Mutating a minibinder against a Rhodobacterales general stress protein

A tyrosine projecting from a target helix, flanked by leucine, alanine and methionine, was the landmark of this binding site. The target was the general stress protein FMN-binding split barrel domain-containing protein from Rhodobacterales, and its partner was a 63-residue minibinder. Binding was never measured, and every structure and outcome below came from computation.

Target sequence: MSGPCQEDIMKDHANSLNEIFWNRIDDARAVMLEVGGRSLPMAPYADKAEGVIWFITSEGTDAHEAATSAGRIRLIVGDSGAKLYGDVEGSLTVADNPDKLNELWSPMAAAWFEDGREDEDVRLLAFRPTSGEIWATDGAAGFLYEIAKANMTDETPDAGDHGRVSF

Starting binder sequence: MTKEERHREPERILWLIVYEMQLKDTEIILAARDEPGVTPEEVAQFEAKKASLERKIAELRAQ

Here is the predicted structure of the unmutated complex.
């Protein structure tokens, strides 16, 4: 019996990291959307079945403007509690999906919108990843050091289980 | 609360979350400063990062 060929091993690793991304991104408290040289912190709501990360914001925010004008953007996740680091390319758009908004509505979002879910300022954004670099970790200090060092020098981190994935 | 103030309050909270996560991570790294391969120059860089994060958090909380 021969083991999997090289191409099958690389596909299996990329598929595993893709699964890890979707399973862990749901635990991230915040991600950064990188648009036009600016970093925009957002609370992610992962929807693996649809291949979407949802965001709730209001009309006129930088995140809303990015969704109306940016074609491709980067989503950066760096969350040791979620054990996930990633630099992911994708598209960001404004979604017209009242059922999804209703499903995702939370007490924190309700506190920010005086008219609640039906506030005309509420905007639902959809990020659809296409590809990225993913690092999976147990969150050890050595891993955190290598991630932080690489980020400070704009180098690719050499830590943890890492690879390029397609979505 | 004005429309502009409503826009800034969620962003302020999210930045606080981000900076506090980064500060916790930086403190974990600094606590392991005696591990092999960590240089005094790198420690100084992480100490500077910690101070910068503390300043940013304080500024956001003063708003």
């Amino acid at each position: 019996m021969s083991g999997p060929c090289q191409e099958d091993i690389m596909k299996d690793h990329a598929n595993s990291l893709n699964e890890i991304f979707w399973n862990r991104i749901d635990d991230a408290r915040a991600v950064m959307l990188e648009v036009g040289g600016r970093s925009l912190p957002m609370a992610p709501y992962a929807d693996k079945a649809e291949g979407v990360i949802w965001f709730i914001t209001s009309e006129g925010t930088d995140a809303h403007e990015a969704a109306t004008s940016a074609g491709r953007i980067r989503l950066i996740v760096g969350d040791s509690g979620a054990k996930l680091y990633g630099d992911v390319e994708g598209s960001l758009t404004v979604a017209d999906n009242p059922d999804k908004l209703n499903e995702l509505w939370s007490p924190m979002a309700a506190a920010w919108f005086e008219d609640g879910r039906e506030d005309e300022d509420v905007r639902l954004l959809a990020f659809r990843p296409t590809s990225g670099e993913i690092w999976a970790t147990d969150g050890a200090a050595g891993f955190l050091y290598e991630i932080a060092k690489a980020n400070m020098t704009d180098e690719t981190p050499d830590a943890g289980d890492h690879g390029r994935v397609s979505f | 609360m004005t429309k502009e103030e409503r826009h800034r309050e969620p962003e302020r909270i999210l930045w606080l979350i981000v900076y506090e996560m980064q500060l916790k991570d930086t403190e974990i790294i600094l606590a392991a400063r005696d591990e092999p391969g960590v240089t005094p120059e790198e420690v100084a860089q992480f100490e500077a990062k910690k101070a910068s994060l503390e300043r940013k958090i304080a500024e956001l909380r003063a708003q």

In the starting model, the binder's first helix ran from target W112 and S58, across the strand residues M32 and P41, to L144 and the tyrosine, Y145. The binder's loop and second helix also gathered around Y145. Each trial was compared with the parent sequence, meaning the best design up to that point.

Trial 1. Predicted binding by the variant with K3→R and I13→M resembled that of the parent sequence, which was retained. Binder K3 had formed salt bridges with target E59 and D121, whereas arginine kept the charge but paired only with D121. Binder I13 had merely grazed target W112, so there was probably little to lose when methionine found no steady partner.

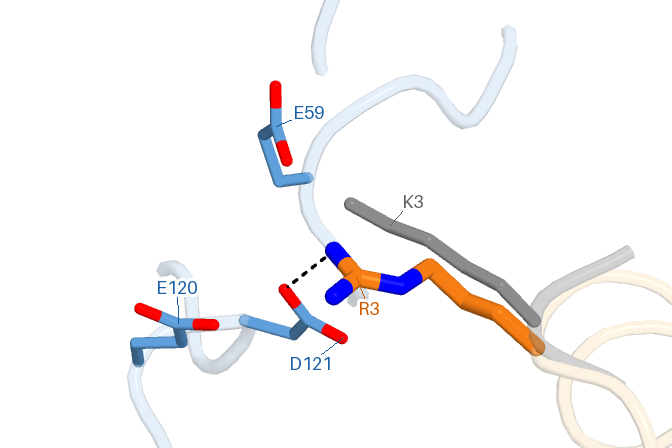
Binder K3→R near target E59, E120 and D121, with the old side chain gray, the new one orange and target residues blue. The close-ups each come from a single predicted structure, whose polar contacts are dashed; a bond that most other predictions lack is treated as absent in the text.

Trial 2. Set against the parent sequence, P10→R with V38→A was computed to be better, and both mutations were carried forward. Arginine preserved proline's contact with target W112 and added a hydrogen bond to S58. Removing a proline may also have steadied the first helix. In the loop, alanine touched target Y145 as valine had, while nearby binder P36 gained contact with G142 and Y145. Either mutation could have supplied the gain.

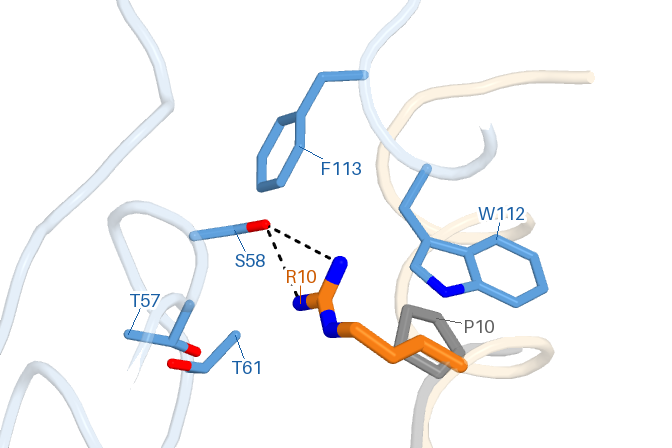
Binder P10→R beside target T57, S58 and W112.

Trial 3. With R10→L and I29→W, predicted affinity fell sharply, and the pair was discarded. The binder could not be placed reliably, leaving only the old contacts as evidence. A leucine side chain cannot make arginine's hydrogen bond to target S58, and tryptophan may have been too bulky for the place isoleucine held against target L144 and Y145.

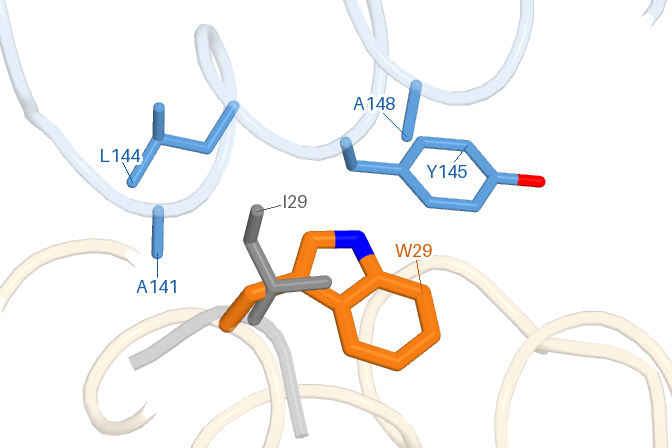
Binder I29→W among target A141, L144, Y145 and A148.

Trial 4. The modelled interface for I29→R with Q45→L was far worse than that of the parent sequence, which stood. Again, no dependable arrangement of the complex emerged. Arginine may have brought an unwelcome charge to the hydrophobic surface of target L144 and Y145. However, binder Q45 on the second helix had rested against target M152, and its replacement could also have contributed.

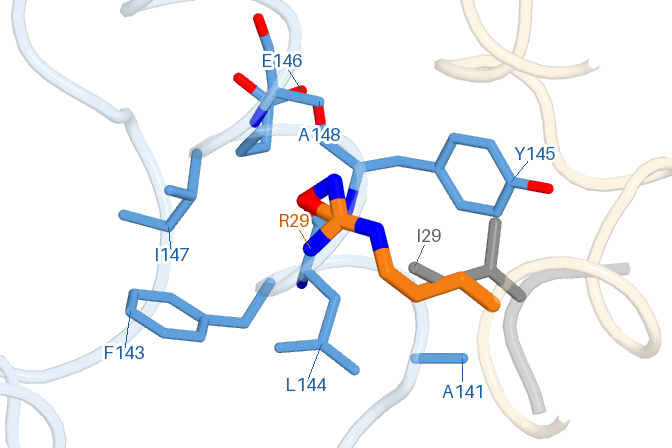
Binder I29→R near target A141, L144, Y145 and A148.

Trial 5. For E9→I with F46→I, the binding prediction was rough parity with the parent sequence, and neither mutation was kept. Position 9 had no stable target contact before or after. Binder F46 had lain against target Y145, A148 and M152, while the smaller isoleucine only brushed Y145 and M152, and binder P36 lost touch with G142. The contacts did not explain why this thinner packing cost so little.

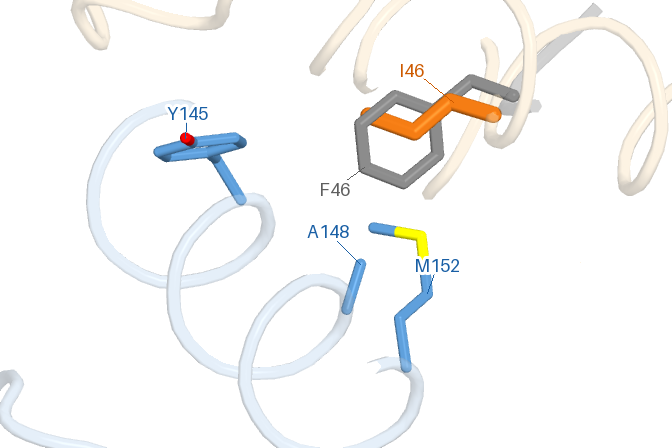
Binder F46→I facing target Y145, A148 and M152.

Trial 6. In silico, E9→Q with R10→Y looked about neutral, so the parent sequence was unchanged. Glutamine at position 9 had no lasting partner. Tyrosine gave up the hydrogen bond to target S58 but lay against M108 and W112, and binder R6 lost a salt bridge to target E114. Aromatic packing may have offset the missing polar interactions.

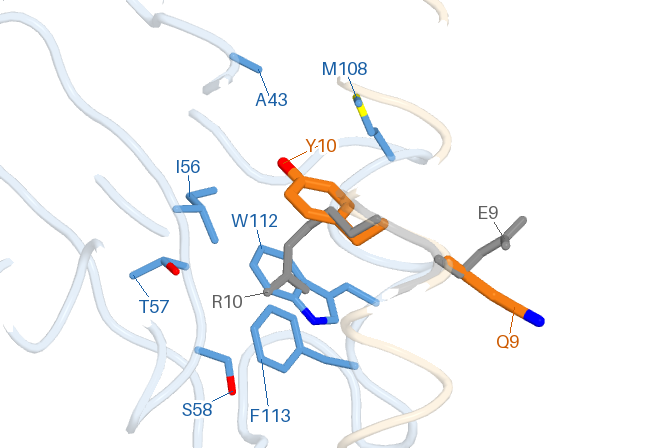
Binder R10→Y and E9→Q with target S58, M108 and W112.

Trial 7. Predicted binding by the variant with R10→V and D25→A trailed far behind that of the parent sequence, and it was dropped. Its position on the target was uncertain. In the parent sequence, D25 on the first helix had hydrogen-bonded to target S80 and Y85 while touching L144. Alanine could not make those bonds, nor could valine replace arginine's bond to target S58, so polar anchoring may have failed in both places.

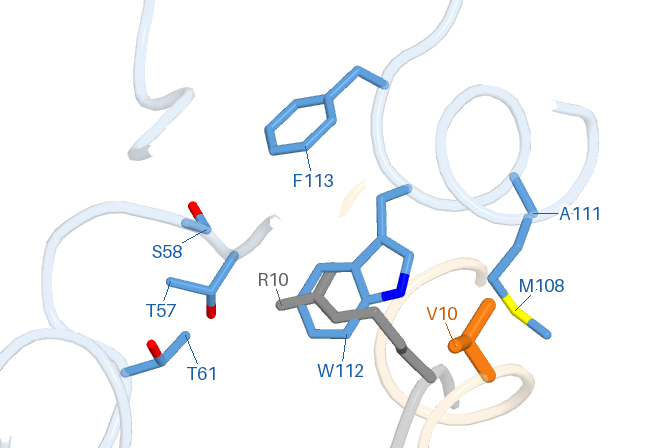
Binder R10→V near target T57, S58 and W112.

Trial 8. Relative to the parent sequence, I29→W with A38→W was computed to be much worse and was rejected. Both tryptophans touched target Y145, but position 29 lost L144, and binder P36 lost G142 and Y145. Farther away, binder R10 switched its hydrogen bond from target S58 to T57. The large rings probably crowded the target helix, although their separate effects were unresolved.

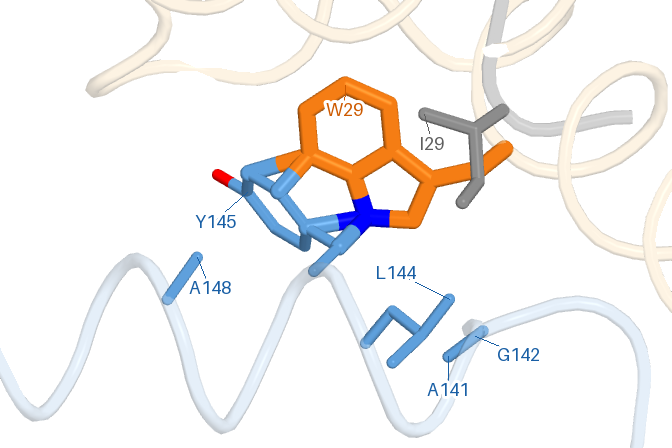
Binder I29→W beside target G142, L144 and Y145.

Trial 9. With E9→F and W15→I, affinity was expected to decrease greatly, and the parent sequence was kept. Binder W15 had spread across M32, S39 and P41 on the target's strands, whereas isoleucine reached only P41. Position 9 still made no consistent contact. Loss of the broad indole ring was therefore the likelier cause, though it was not tested alone.

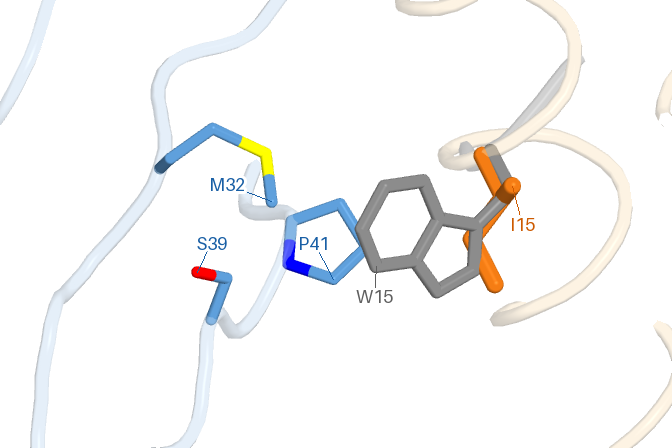
Binder W15→I over target M32, S39 and P41.

Trial 10. The interface predicted for D25→M with E42→M was much poorer than that of the parent sequence, so neither mutation survived. No trustworthy placement was obtained. Binder E42 on the second helix had lain against target Y145, hydrogen-bonded to it and formed a salt bridge with K149. Methionine removed that carboxylate and the one with which D25 had bonded to target S80 and Y85, plausibly depriving the binder of groups that oriented it.

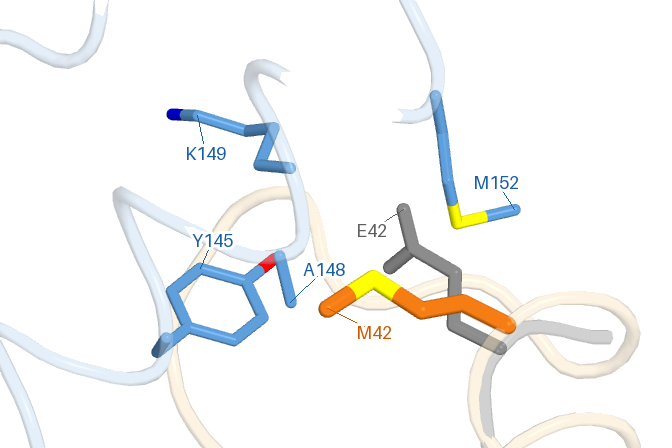
Binder E42→M near target Y145, A148, K149 and M152.

Trial 11. For E9→V with D25→V, the result was a large loss of predicted binding, and the parent sequence remained. The complex was too uncertain for new contacts to be read. Valine lacks aspartate's ability to bond with target S80 and Y85, and its branched side chain is less suited to a helix than glutamate's at position 9. Alanine, methionine and valine at position 25 had now all accompanied steep losses, implicating that position without isolating it.

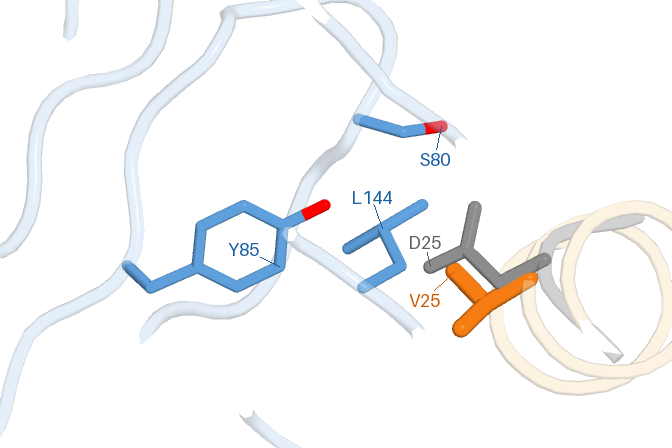
Binder D25→V beside target S80, Y85 and L144.

Trial 12. Checked computationally, I28→T with P36→V looked like an improvement and became the parent sequence. Threonine maintained isoleucine's contacts with target A141 and L144. At the end of the first helix, valine touched target A141 and Y145, where proline had touched G142 and Y145. The pair may have fitted the target helix more comfortably, even though binder E42 lost its salt bridge to K149.

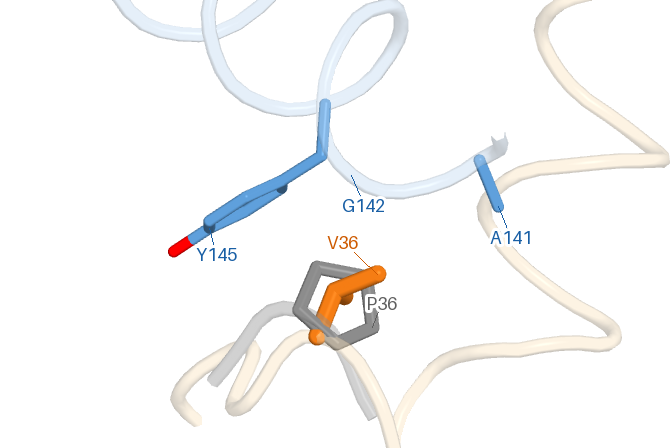
Binder P36→V next to target A141, G142 and Y145.

Trial 13. Predicted binding by the variant with H7→D and E42→D surpassed that of the parent sequence, and both mutations were adopted. Binder D7 retained histidine's hydrogen bond to target S58 and its contact with T61. D42 preserved the interactions with target Y145 and restored the salt bridge to K149. Meanwhile, binder K3 exchanged its salt bridge to target D121 for contact with E59, including a backbone hydrogen bond. Short carboxylates may have suited these polar partners, but the credit could not be divided.

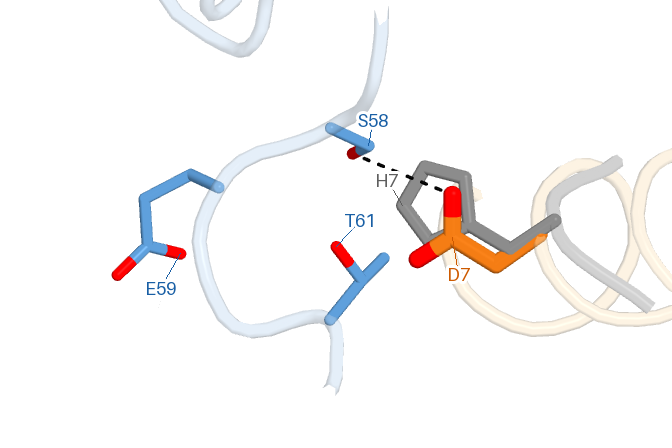
Binder H7→D alongside target S58, E59 and T61.

Trial 14. Compared with the parent sequence, D42→L with R55→A was computed to be about equivalent and was not taken forward. Leucine lay against target Y145 and K149 without aspartate's hydrogen bond or salt bridge, and binder D25 regained a bond to target Y85. Position 55 on the second helix had no regular partner in either form. Packing, perhaps helped by the recovered bond, apparently compensated for the missing charge.

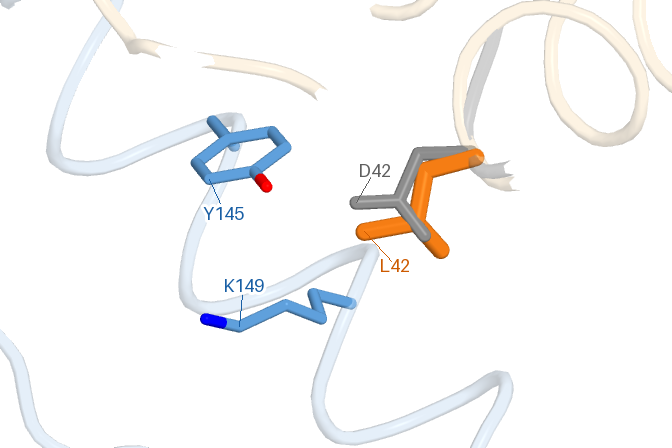
Binder D42→L against target Y145 and K149.

Trial 15. With I13→E and E27→I, affinity was expected to stay about level, and the parent sequence held. Binder I13 had by now settled against target W112, which glutamate only skimmed, while neither residue at position 27 steadily engaged the target. Binder R6 and V36 gained contacts with target F113 and G142, respectively, as K3 lost its packing with E59 and R10 its hydrogen bond to T57. These shifts may have cancelled out.

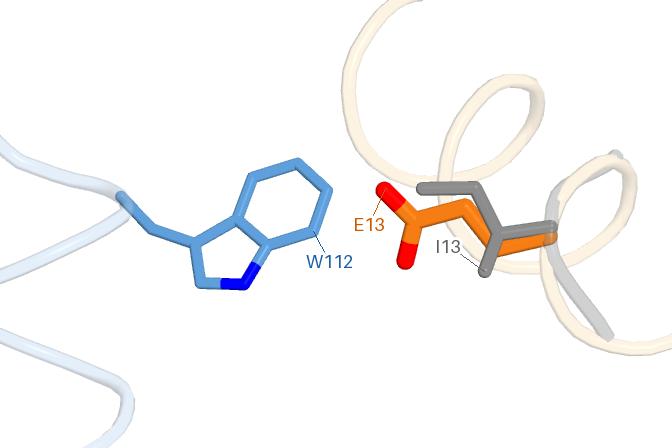
Binder I13→E beside target W112.

Trial 16. The modelled interface for R10→P with A38→L was far worse than that of the parent sequence, and the variant was set aside. Arginine had engaged target T57 and W112, but proline met R117 instead. Binder K3 lost target E59 and D121, and R6 picked up D115 and G116, suggesting that the start of the helix had shifted. Leucine still touched target Y145, although its greater bulk may have added to the loss.

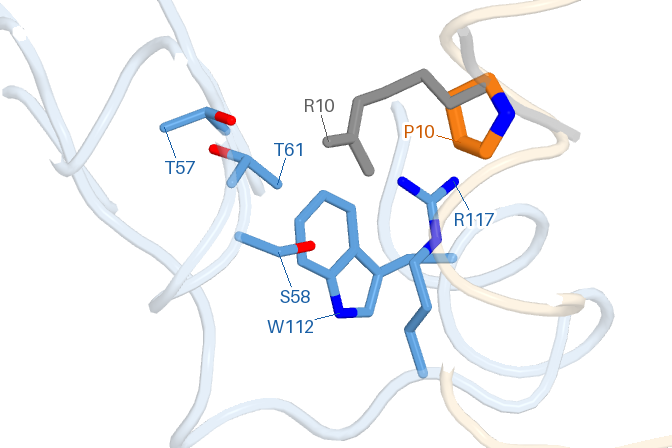
Binder R10→P with target T57, W112 and R117.

The best design overall came from trial 13 and carried H7→D, P10→R, I28→T, P36→V, V38→A and E42→D. It was predicted to bind far better than the starting design, and its interface was modelled with confidence.

Final binder sequence: MTKEERDRERERILWLIVYEMQLKDTETILAARDEVGATPEDVAQFEAKKASLERKIAELRAQ

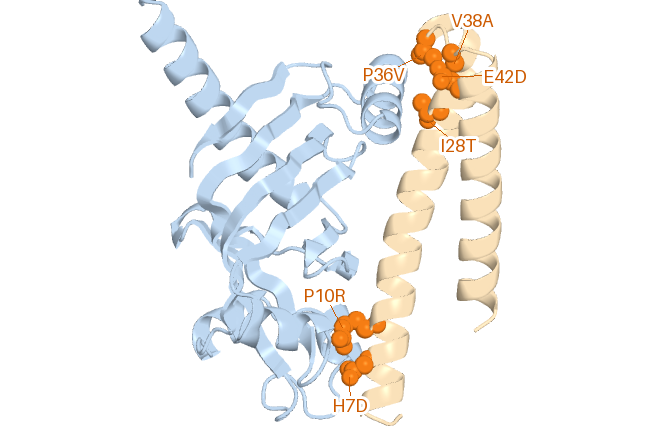
The final complex, with the target pale blue, the binder pale orange and side chains that differ from the start as orange spheres.

Taken together, the predictions favored polar side chains early in the first helix, with binder K3, D7 and R10 hydrogen-bonding to the target stretch from T57 to E59. Position 10 did best with a large residue against target W112, either arginine or tyrosine. Over the target's strands, the preferred designs kept hydrophobic L14, V18 and the broad ring of W15, followed by D25 as a hydrogen-bond partner for target S80.

Around target L144 and Y145, the predictions favored small or medium side chains, namely T28, I29, V36 and A38. Position 42 accepted an acid or leucine, and positions 13 and 46 also tolerated change. Because all mutations came in pairs, the cautions remained inferences: the models disfavored variants with proline, valine or leucine at 10, isoleucine at 15, a nonpolar residue at 25, tryptophan or arginine at 29, or a bulky residue at 38.